Mutations in a minibinder designed against a Methanosarcinaceae N-acetylglutamate synthase

The target is an acetyltransferase, N-acetylglutamate synthase, from Methanosarcinaceae.

Target sequence: MKLSAGDVGFRPATEQDMQDIKCIASTYFLDTDGLEYSDCIVATLQNRIIGIACFKYTECPELHTIAVHPNYKGKGIGALLARELGLTLCKGQKCIYVRTTVPGFFEKVGFVALENNMKKELWADCAGCDRFNNCKQAVMRLELRREEYADNGNNQYL

Starting binder sequence: SEAVRALVRVFLEELKKRGYVEEVSDDLVEERYEIFMNQYGHLGSKAEAKMRERTEKFRELFQ

Predicted complex (target, then binder):
């Protein structure tokens, strides 16, 4: 069976998806405490959940969790998940942030690296972290789409 | 650490049992070991306990 990103659907998660969401996140050793279905989108293939992306807003808008089912990696699904999250659950935000050990992936999605010290401003757990100077996570920001409302006020034709 | 790698292999066998992995190869063990160590390697000697904890949390999803 040939699998491609074109066969993958994206939708908001439902409560019934939570076991699969937690399973996929766990395969990458990601913390699943506090994950809520209302904060997540899923990628589906033939009604099977094969990827997740979860948004959290505690102190800043954050792409908190993103993972693709291990059997479906390397097909661009992660990048599509990140973009779909921005277009749906994060639509009202000017930007979203990520903390990541894989900045190259997020650069391809459109995230831009920020100064490491921004982690202290954006997250209290980083501000109080004993390991801050040895943390390997980059902080990055994705500007969300706002062009139709920010074009020097010329959007009055809408 | 060989001990953490052995625990990662145990975890990957759990994934296989649940259909999230087809085969547990040495390459997959190393890939997951690197992911684990990138997140938890700072724990030093306590990394083994963390790997056991993550494996048990995964098992609990099916109880």
């Amino acid at each position: 069976m040939k699998l491609s990103a074109g066969d993958v659907g994206f939708r908001p998660a439902t409560e019934q998806d939570m076991q699969d969401i937690k399973c996929i996140a766990s395969t990458y050793f990601l913390d699943t405490d506090g994950l809520e279905y209302s904060d997540c989108i899923v990628a589906t293939l033939q009604n099977r959940i094969i990827g997740i992306a979860c948004f959290k807003y505690t102190e800043c808008p954050e792409l908190h969790t993103i993972a693709v089912h291990p059997n479906y990696k390397g097909k661009g699904i992660g990048a599509l998940l990140a973009r779909e999250l921005g277009l749906t659950l994060c639509k009202g935000q000017k930007c979203i942030y990520v903390r990541t050990t894989v900045p190259g992936f997020f650069e391809k999605v459109g995230f831009v690296a920020l100064e490491n010290n921004m982690k202290k401003e954006l997250w209290a757990d980083c501000a109080g972290c004993d390991r801050f100077n040895n943390c390997k996570q980059a902080v990055m920001r994705l500007e969300l789409r706002r062009e139709e409302y920010a074009d020097n006020g010329n959007n009055q034709y809408l | 650490s060989e001990a953490v790698r052995a625990l990662v292999r145990v975890f990957l066998e759990e994934l296989k049992k649940r259909g999230y992995v087809e085969e547990v190869s040495d390459d997959l063990v190393e890939e997951r070991y690197e992911i684990f160590m990138n997140q938890y390697g700072h724990l030093g000697s306590k990394a083994e306990a963390k790997m056991r904890e993550r494996t048990e949390k995964f098992r609990e999803l099916f109880q």

All structures and binding effects described here are computed estimates that await experimental confirmation.

The binder's Arg18 to His mutant, modelled with the target, seemingly binds no differently from the starting design, which remains the baseline. Neither side chain at this helix 1 position makes steady contact with the target.

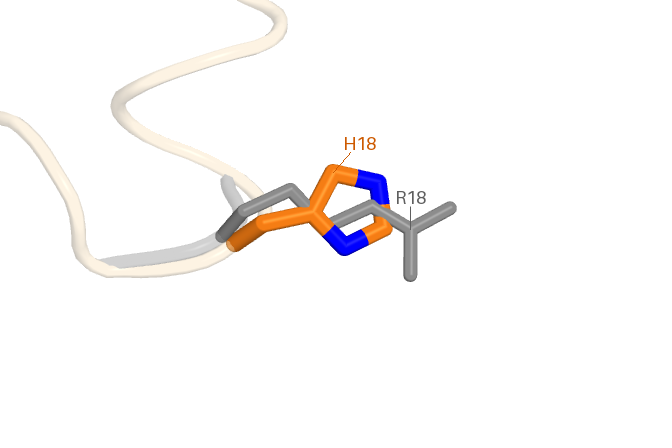
Arg18 to His, with no target residue near enough to draw; close-ups show old side chains in gray, new ones in orange and target residues in blue. In every panel, a dashed line is a polar contact in that particular model; a bond that most other predictions lack is treated as absent in the text.

Against the baseline, a mutant combining Leu15 to Asp in helix 1 with Ile35 to Val in helix 2 is predicted to tie on affinity. Asp15 hydrogen-bonds to the target's Thr27, where leucine packed, while the shorter Val35 only grazes the target's Tyr28 and Phe29. Polar gains may offset lost packing.

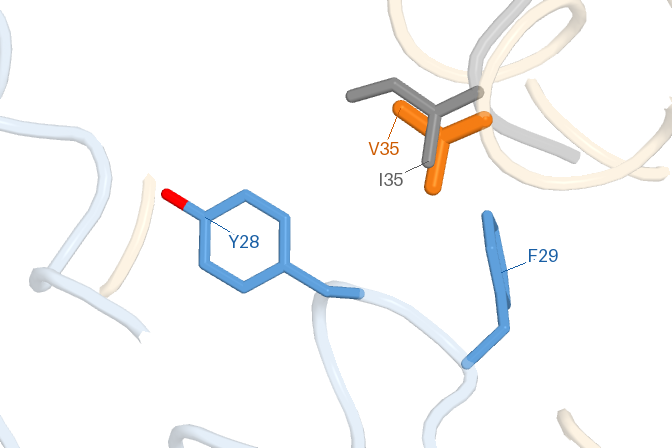
Ile35 to Val, with target Tyr28 and Phe29.

The Phe62 to Val mutant should bind about as avidly as the baseline. Phenylalanine, in helix 3, rests against the target's Cys23, which valine scarcely reaches. The binder's Val21 meanwhile settles against target Pro70, and the ring at position 62 appears dispensable.

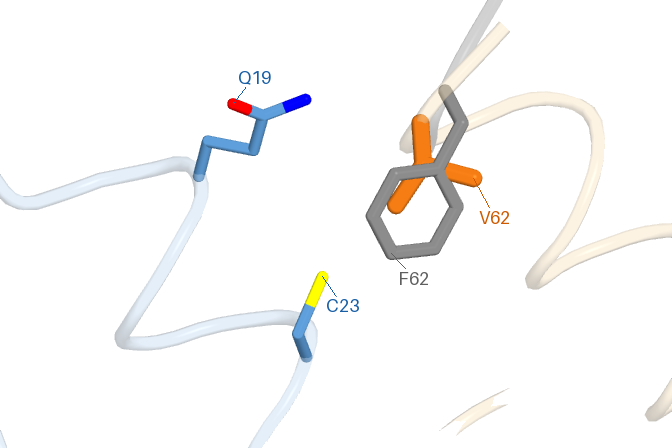
Phe62 to Val, with target Gln19 and Cys23.

For the Glu22 to Asn mutant, computed binding is stronger than that of the baseline. Glutamate in this binder loop only brushes the target's Asn71, whereas asparagine hydrogen-bonds to it. A shorter, neutral amide may suit this spot better than a carboxylate. This mutant becomes the baseline.

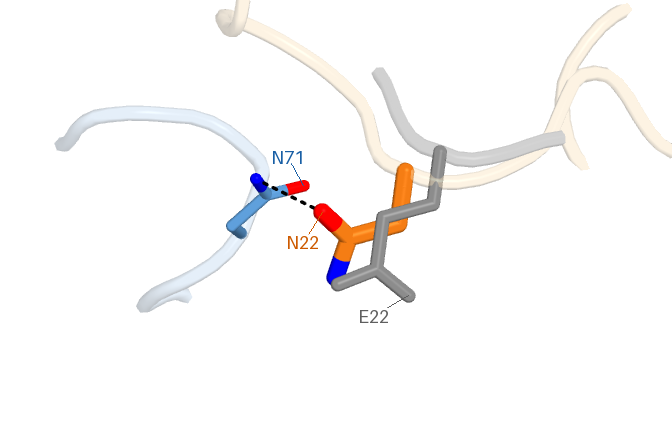
Glu22 to Asn, with target Asn71.

The mutant pairing Phe11 to His in helix 1 with Arg54 to Lys in helix 3 seemingly binds no differently in the model. His11 keeps phenylalanine's contact with target Phe29 and exchanges packing on Thr27 for hydrogen bonding to Ser26. Position 54 moves its hydrogen bond from the backbone of target Leu30 to that of Phe29. These exchanges may roughly balance.

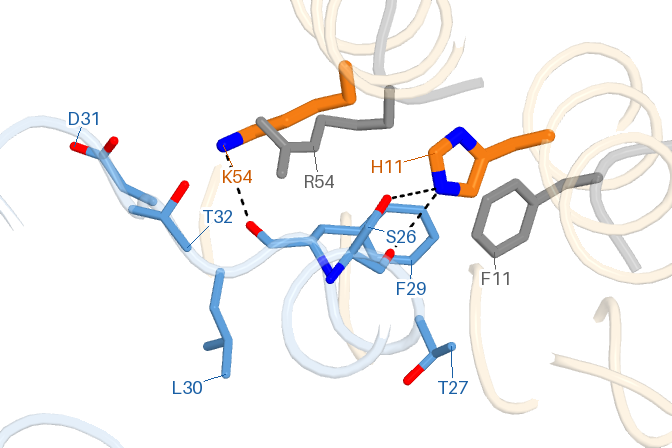
Phe11 to His and Arg54 to Lys, with target Ser26, Thr27, Phe29 and Leu30.

Against the baseline, a mutant with Phe58 to Val and Phe62 to Leu, both in helix 3, loses heavily on predicted affinity. Both rings lay against target Cys23. Leu62 still does, but Val58 only skims target Ser26. Since valine was tolerated at position 62, suspicion falls on position 58 or on removing both rings together, though neither mutation is tested alone.

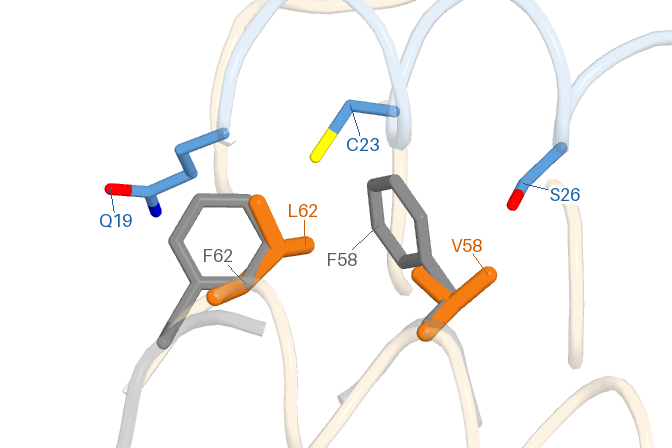
Phe58 to Val and Phe62 to Leu, with target Gln19, Cys23 and Ser26.

The Lys46 to Arg mutant should bind much as the baseline does. The helix 3 position keeps its positive charge and has no lasting contact with the target in either form.

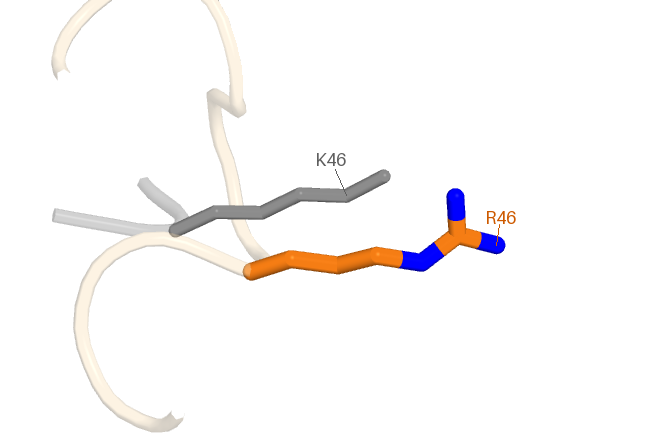
Lys46 to Arg, with no target residue close enough to draw.

Computed binding of the Leu15 to Ser mutant is on par with the baseline. Serine gives up most of leucine's contact with target Thr27, while the binder's Phe11 gains packing against target Ser26. A large hydrophobic side chain thus seems optional at position 15.

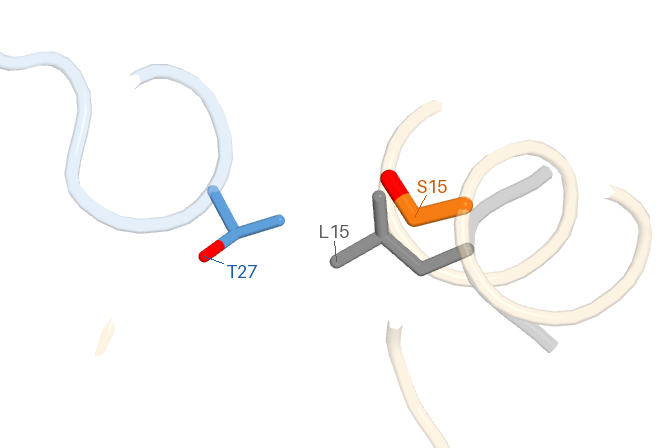
Leu15 to Ser, with target Thr27.

Modelled with the target, the mutant combining Phe11 to His and Leu15 to Val is seemingly a weaker binder. Val15 still packs against target Thr27, but His11 leaves it and hydrogen-bonds to the backbone of target Ser26. Both positions tolerated changes in other mutants, so shrinking these helix neighbours together may be the cost, although the contacts do not settle this.

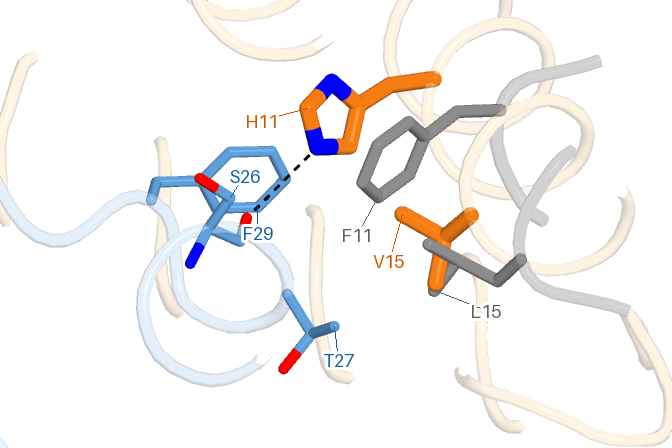
Phe11 to His and Leu15 to Val, with target Ser26, Thr27 and Phe29.

The Asn22 to Lys mutant ties with the baseline on predicted affinity. Lysine loses the hydrogen bond to target Asn71 and makes only glancing contact. The earlier gain may therefore owe more to removing glutamate than to forming that bond.

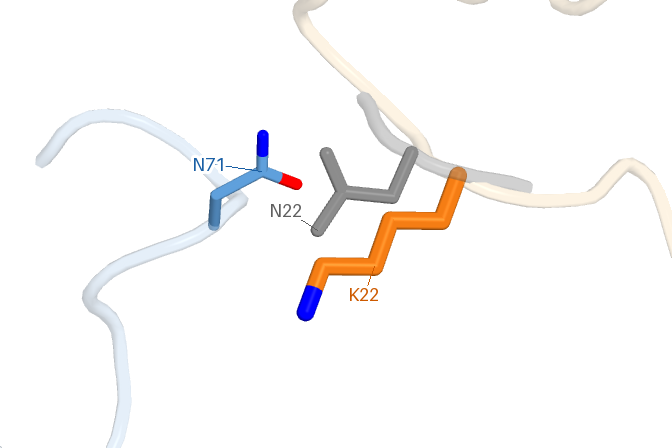
Asn22 to Lys, with target Asn71.

The Val21 to Arg mutant should bind less avidly than the baseline. Valine in this loop lightly touches the target's Pro70 and Asn71, and arginine packs against Pro70. The added contact does not explain the loss, though a long, charged side chain may fit the loop poorly.

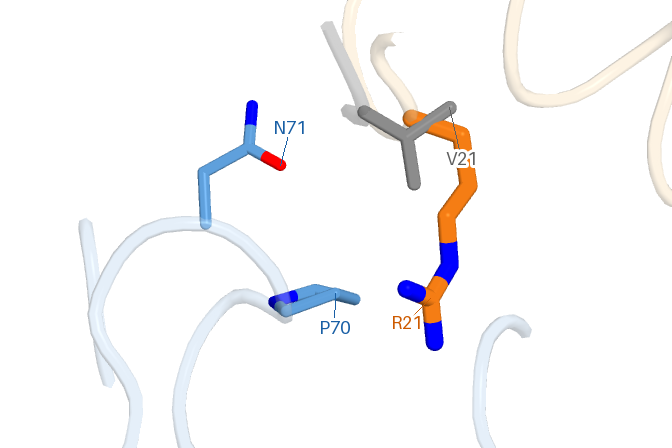
Val21 to Arg, with target Pro70 and Asn71.

For Met51 to Ile, in helix 3, computed binding matches the baseline. Both side chains lie against the target's Phe29, which apparently accepts either hydrophobic shape.

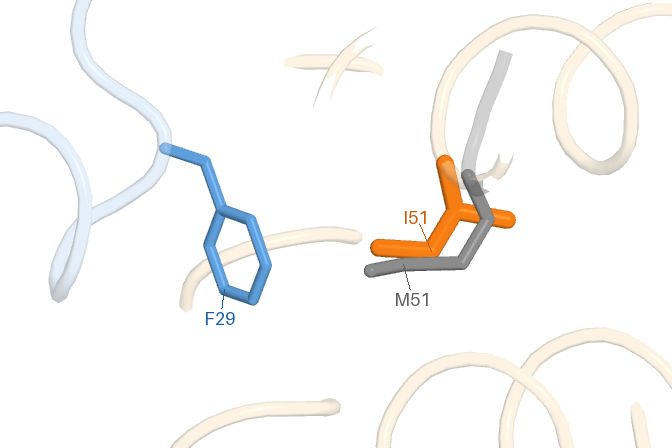
Met51 to Ile, with target Phe29.

The Arg32 to Ala mutant is seemingly a weaker binder in the modelled complex. From helix 2, arginine hydrogen-bonds to the backbone of target Thr27 and packs against Tyr28 and Phe29, but sits near the like charge of target Lys73. Alanine retains only the Phe29 contact. The lost packing and hydrogen bond probably outweigh any relief from repulsion.

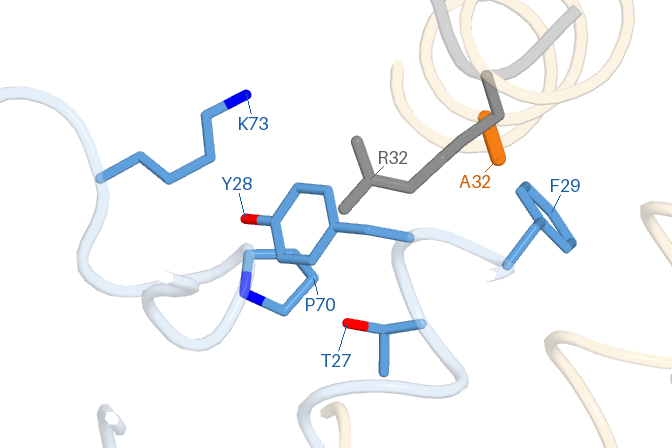
Arg32 to Ala, with target Thr27, Tyr28, Phe29, Pro70 and Lys73.

Against the baseline, a mutant with Phe36 to Asn in helix 2 and Lys57 to Arg in helix 3 is predicted to lose on affinity. Arg57 preserves the salt bridge to target Asp33. Asn36 still touches target Phe29, but offers an amide in place of an aromatic ring. That is the likelier cost, though it is not isolated, and the salt bridge from binder Glu31 to target Lys73 also disappears.

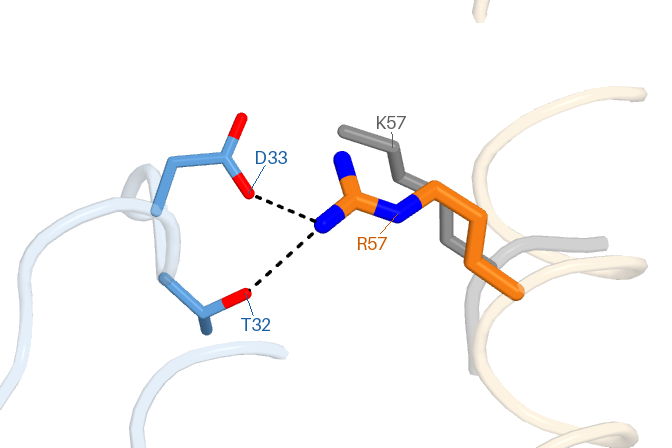
Lys57 to Arg, with target Thr32 and Asp33.

The mutant carrying Glu31 to Asp and Tyr40 to Arg, both in helix 2, should bind less avidly than the baseline. The shorter Asp31 no longer pairs with target Lys73. Arg40 loses tyrosine's hydrogen bond to the backbone of target Phe29 and brings positive charge near target Arg99. Either mutation could be responsible.

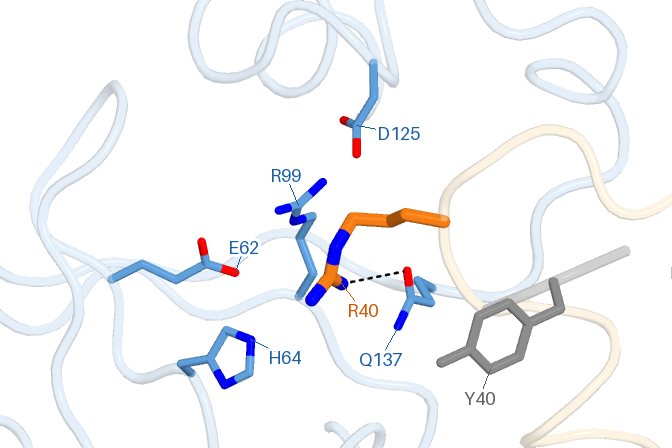
Tyr40 to Arg, with the old binder laid onto the new pose and target Glu62, His64, Arg99, Asp125 and Gln137.

For the mutant combining Glu2 to Arg in helix 1 with Arg32 to Trp in helix 2, computed binding is far stronger than that of the baseline. Position 2 has no steady target contact before or after. Trp32 keeps the hydrogen bond to the backbone of target Thr27 and the packing on Tyr28 and Phe29, and extends onto Pro70 and Lys73. Its broad, neutral indole also removes the like charge beside Lys73. Tryptophan is the probable source of the gain, although the mutations are not separated. Both are carried forward.

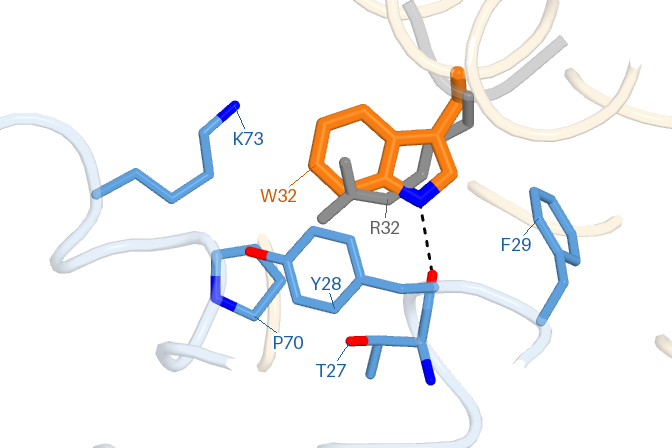
Arg32 to Trp, with target Thr27, Tyr28, Phe29, Pro70 and Lys73.

The best design overall carries Glu2 to Arg, Glu22 to Asn and Arg32 to Trp, and is predicted to bind far more strongly than the starting design.

Final binder sequence: SRAVRALVRVFLEELKKRGYVNEVSDDLVEEWYEIFMNQYGHLGSKAEAKMRERTEKFRELFQ

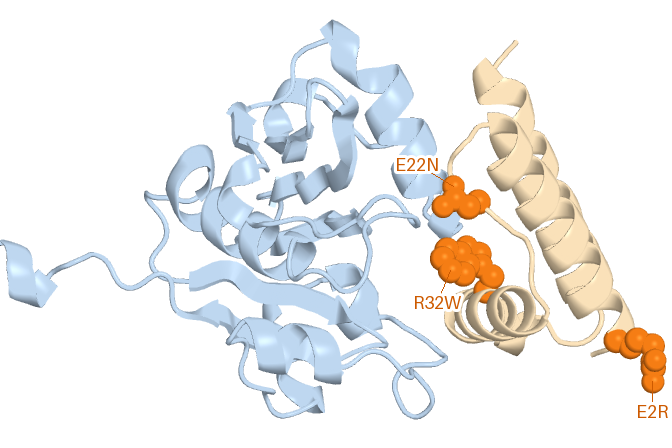
The final complex, with the target in pale blue, the binder in pale orange and side chains that differ from the start as orange spheres.

The predictions favor a binder that surrounds the target's Phe29 with mostly hydrophobic side chains, here Phe11, Trp32, Ile35, Phe36 and Met51, while its Gln39, Tyr40 and Arg54 hydrogen-bond to the nearby target backbone. Binder position 32 appears best served by a large, neutral ring that can donate a hydrogen bond and reach target Pro70 and Lys73. The models also favor asparagine or lysine over glutamate at binder position 22, and probably a long acidic side chain at 31 and aromatic bulk at 58. Binder positions 15, 51 and 62 tolerate the single changes tried.

The predictions disfavor alanine at binder position 32, arginine at 21, and shrinking positions 58 and 62 or 11 and 15 together. Less certainly, since these were tested only in pairs, they argue against a small polar residue at 36 and positive charge at 40, near the target's Arg99.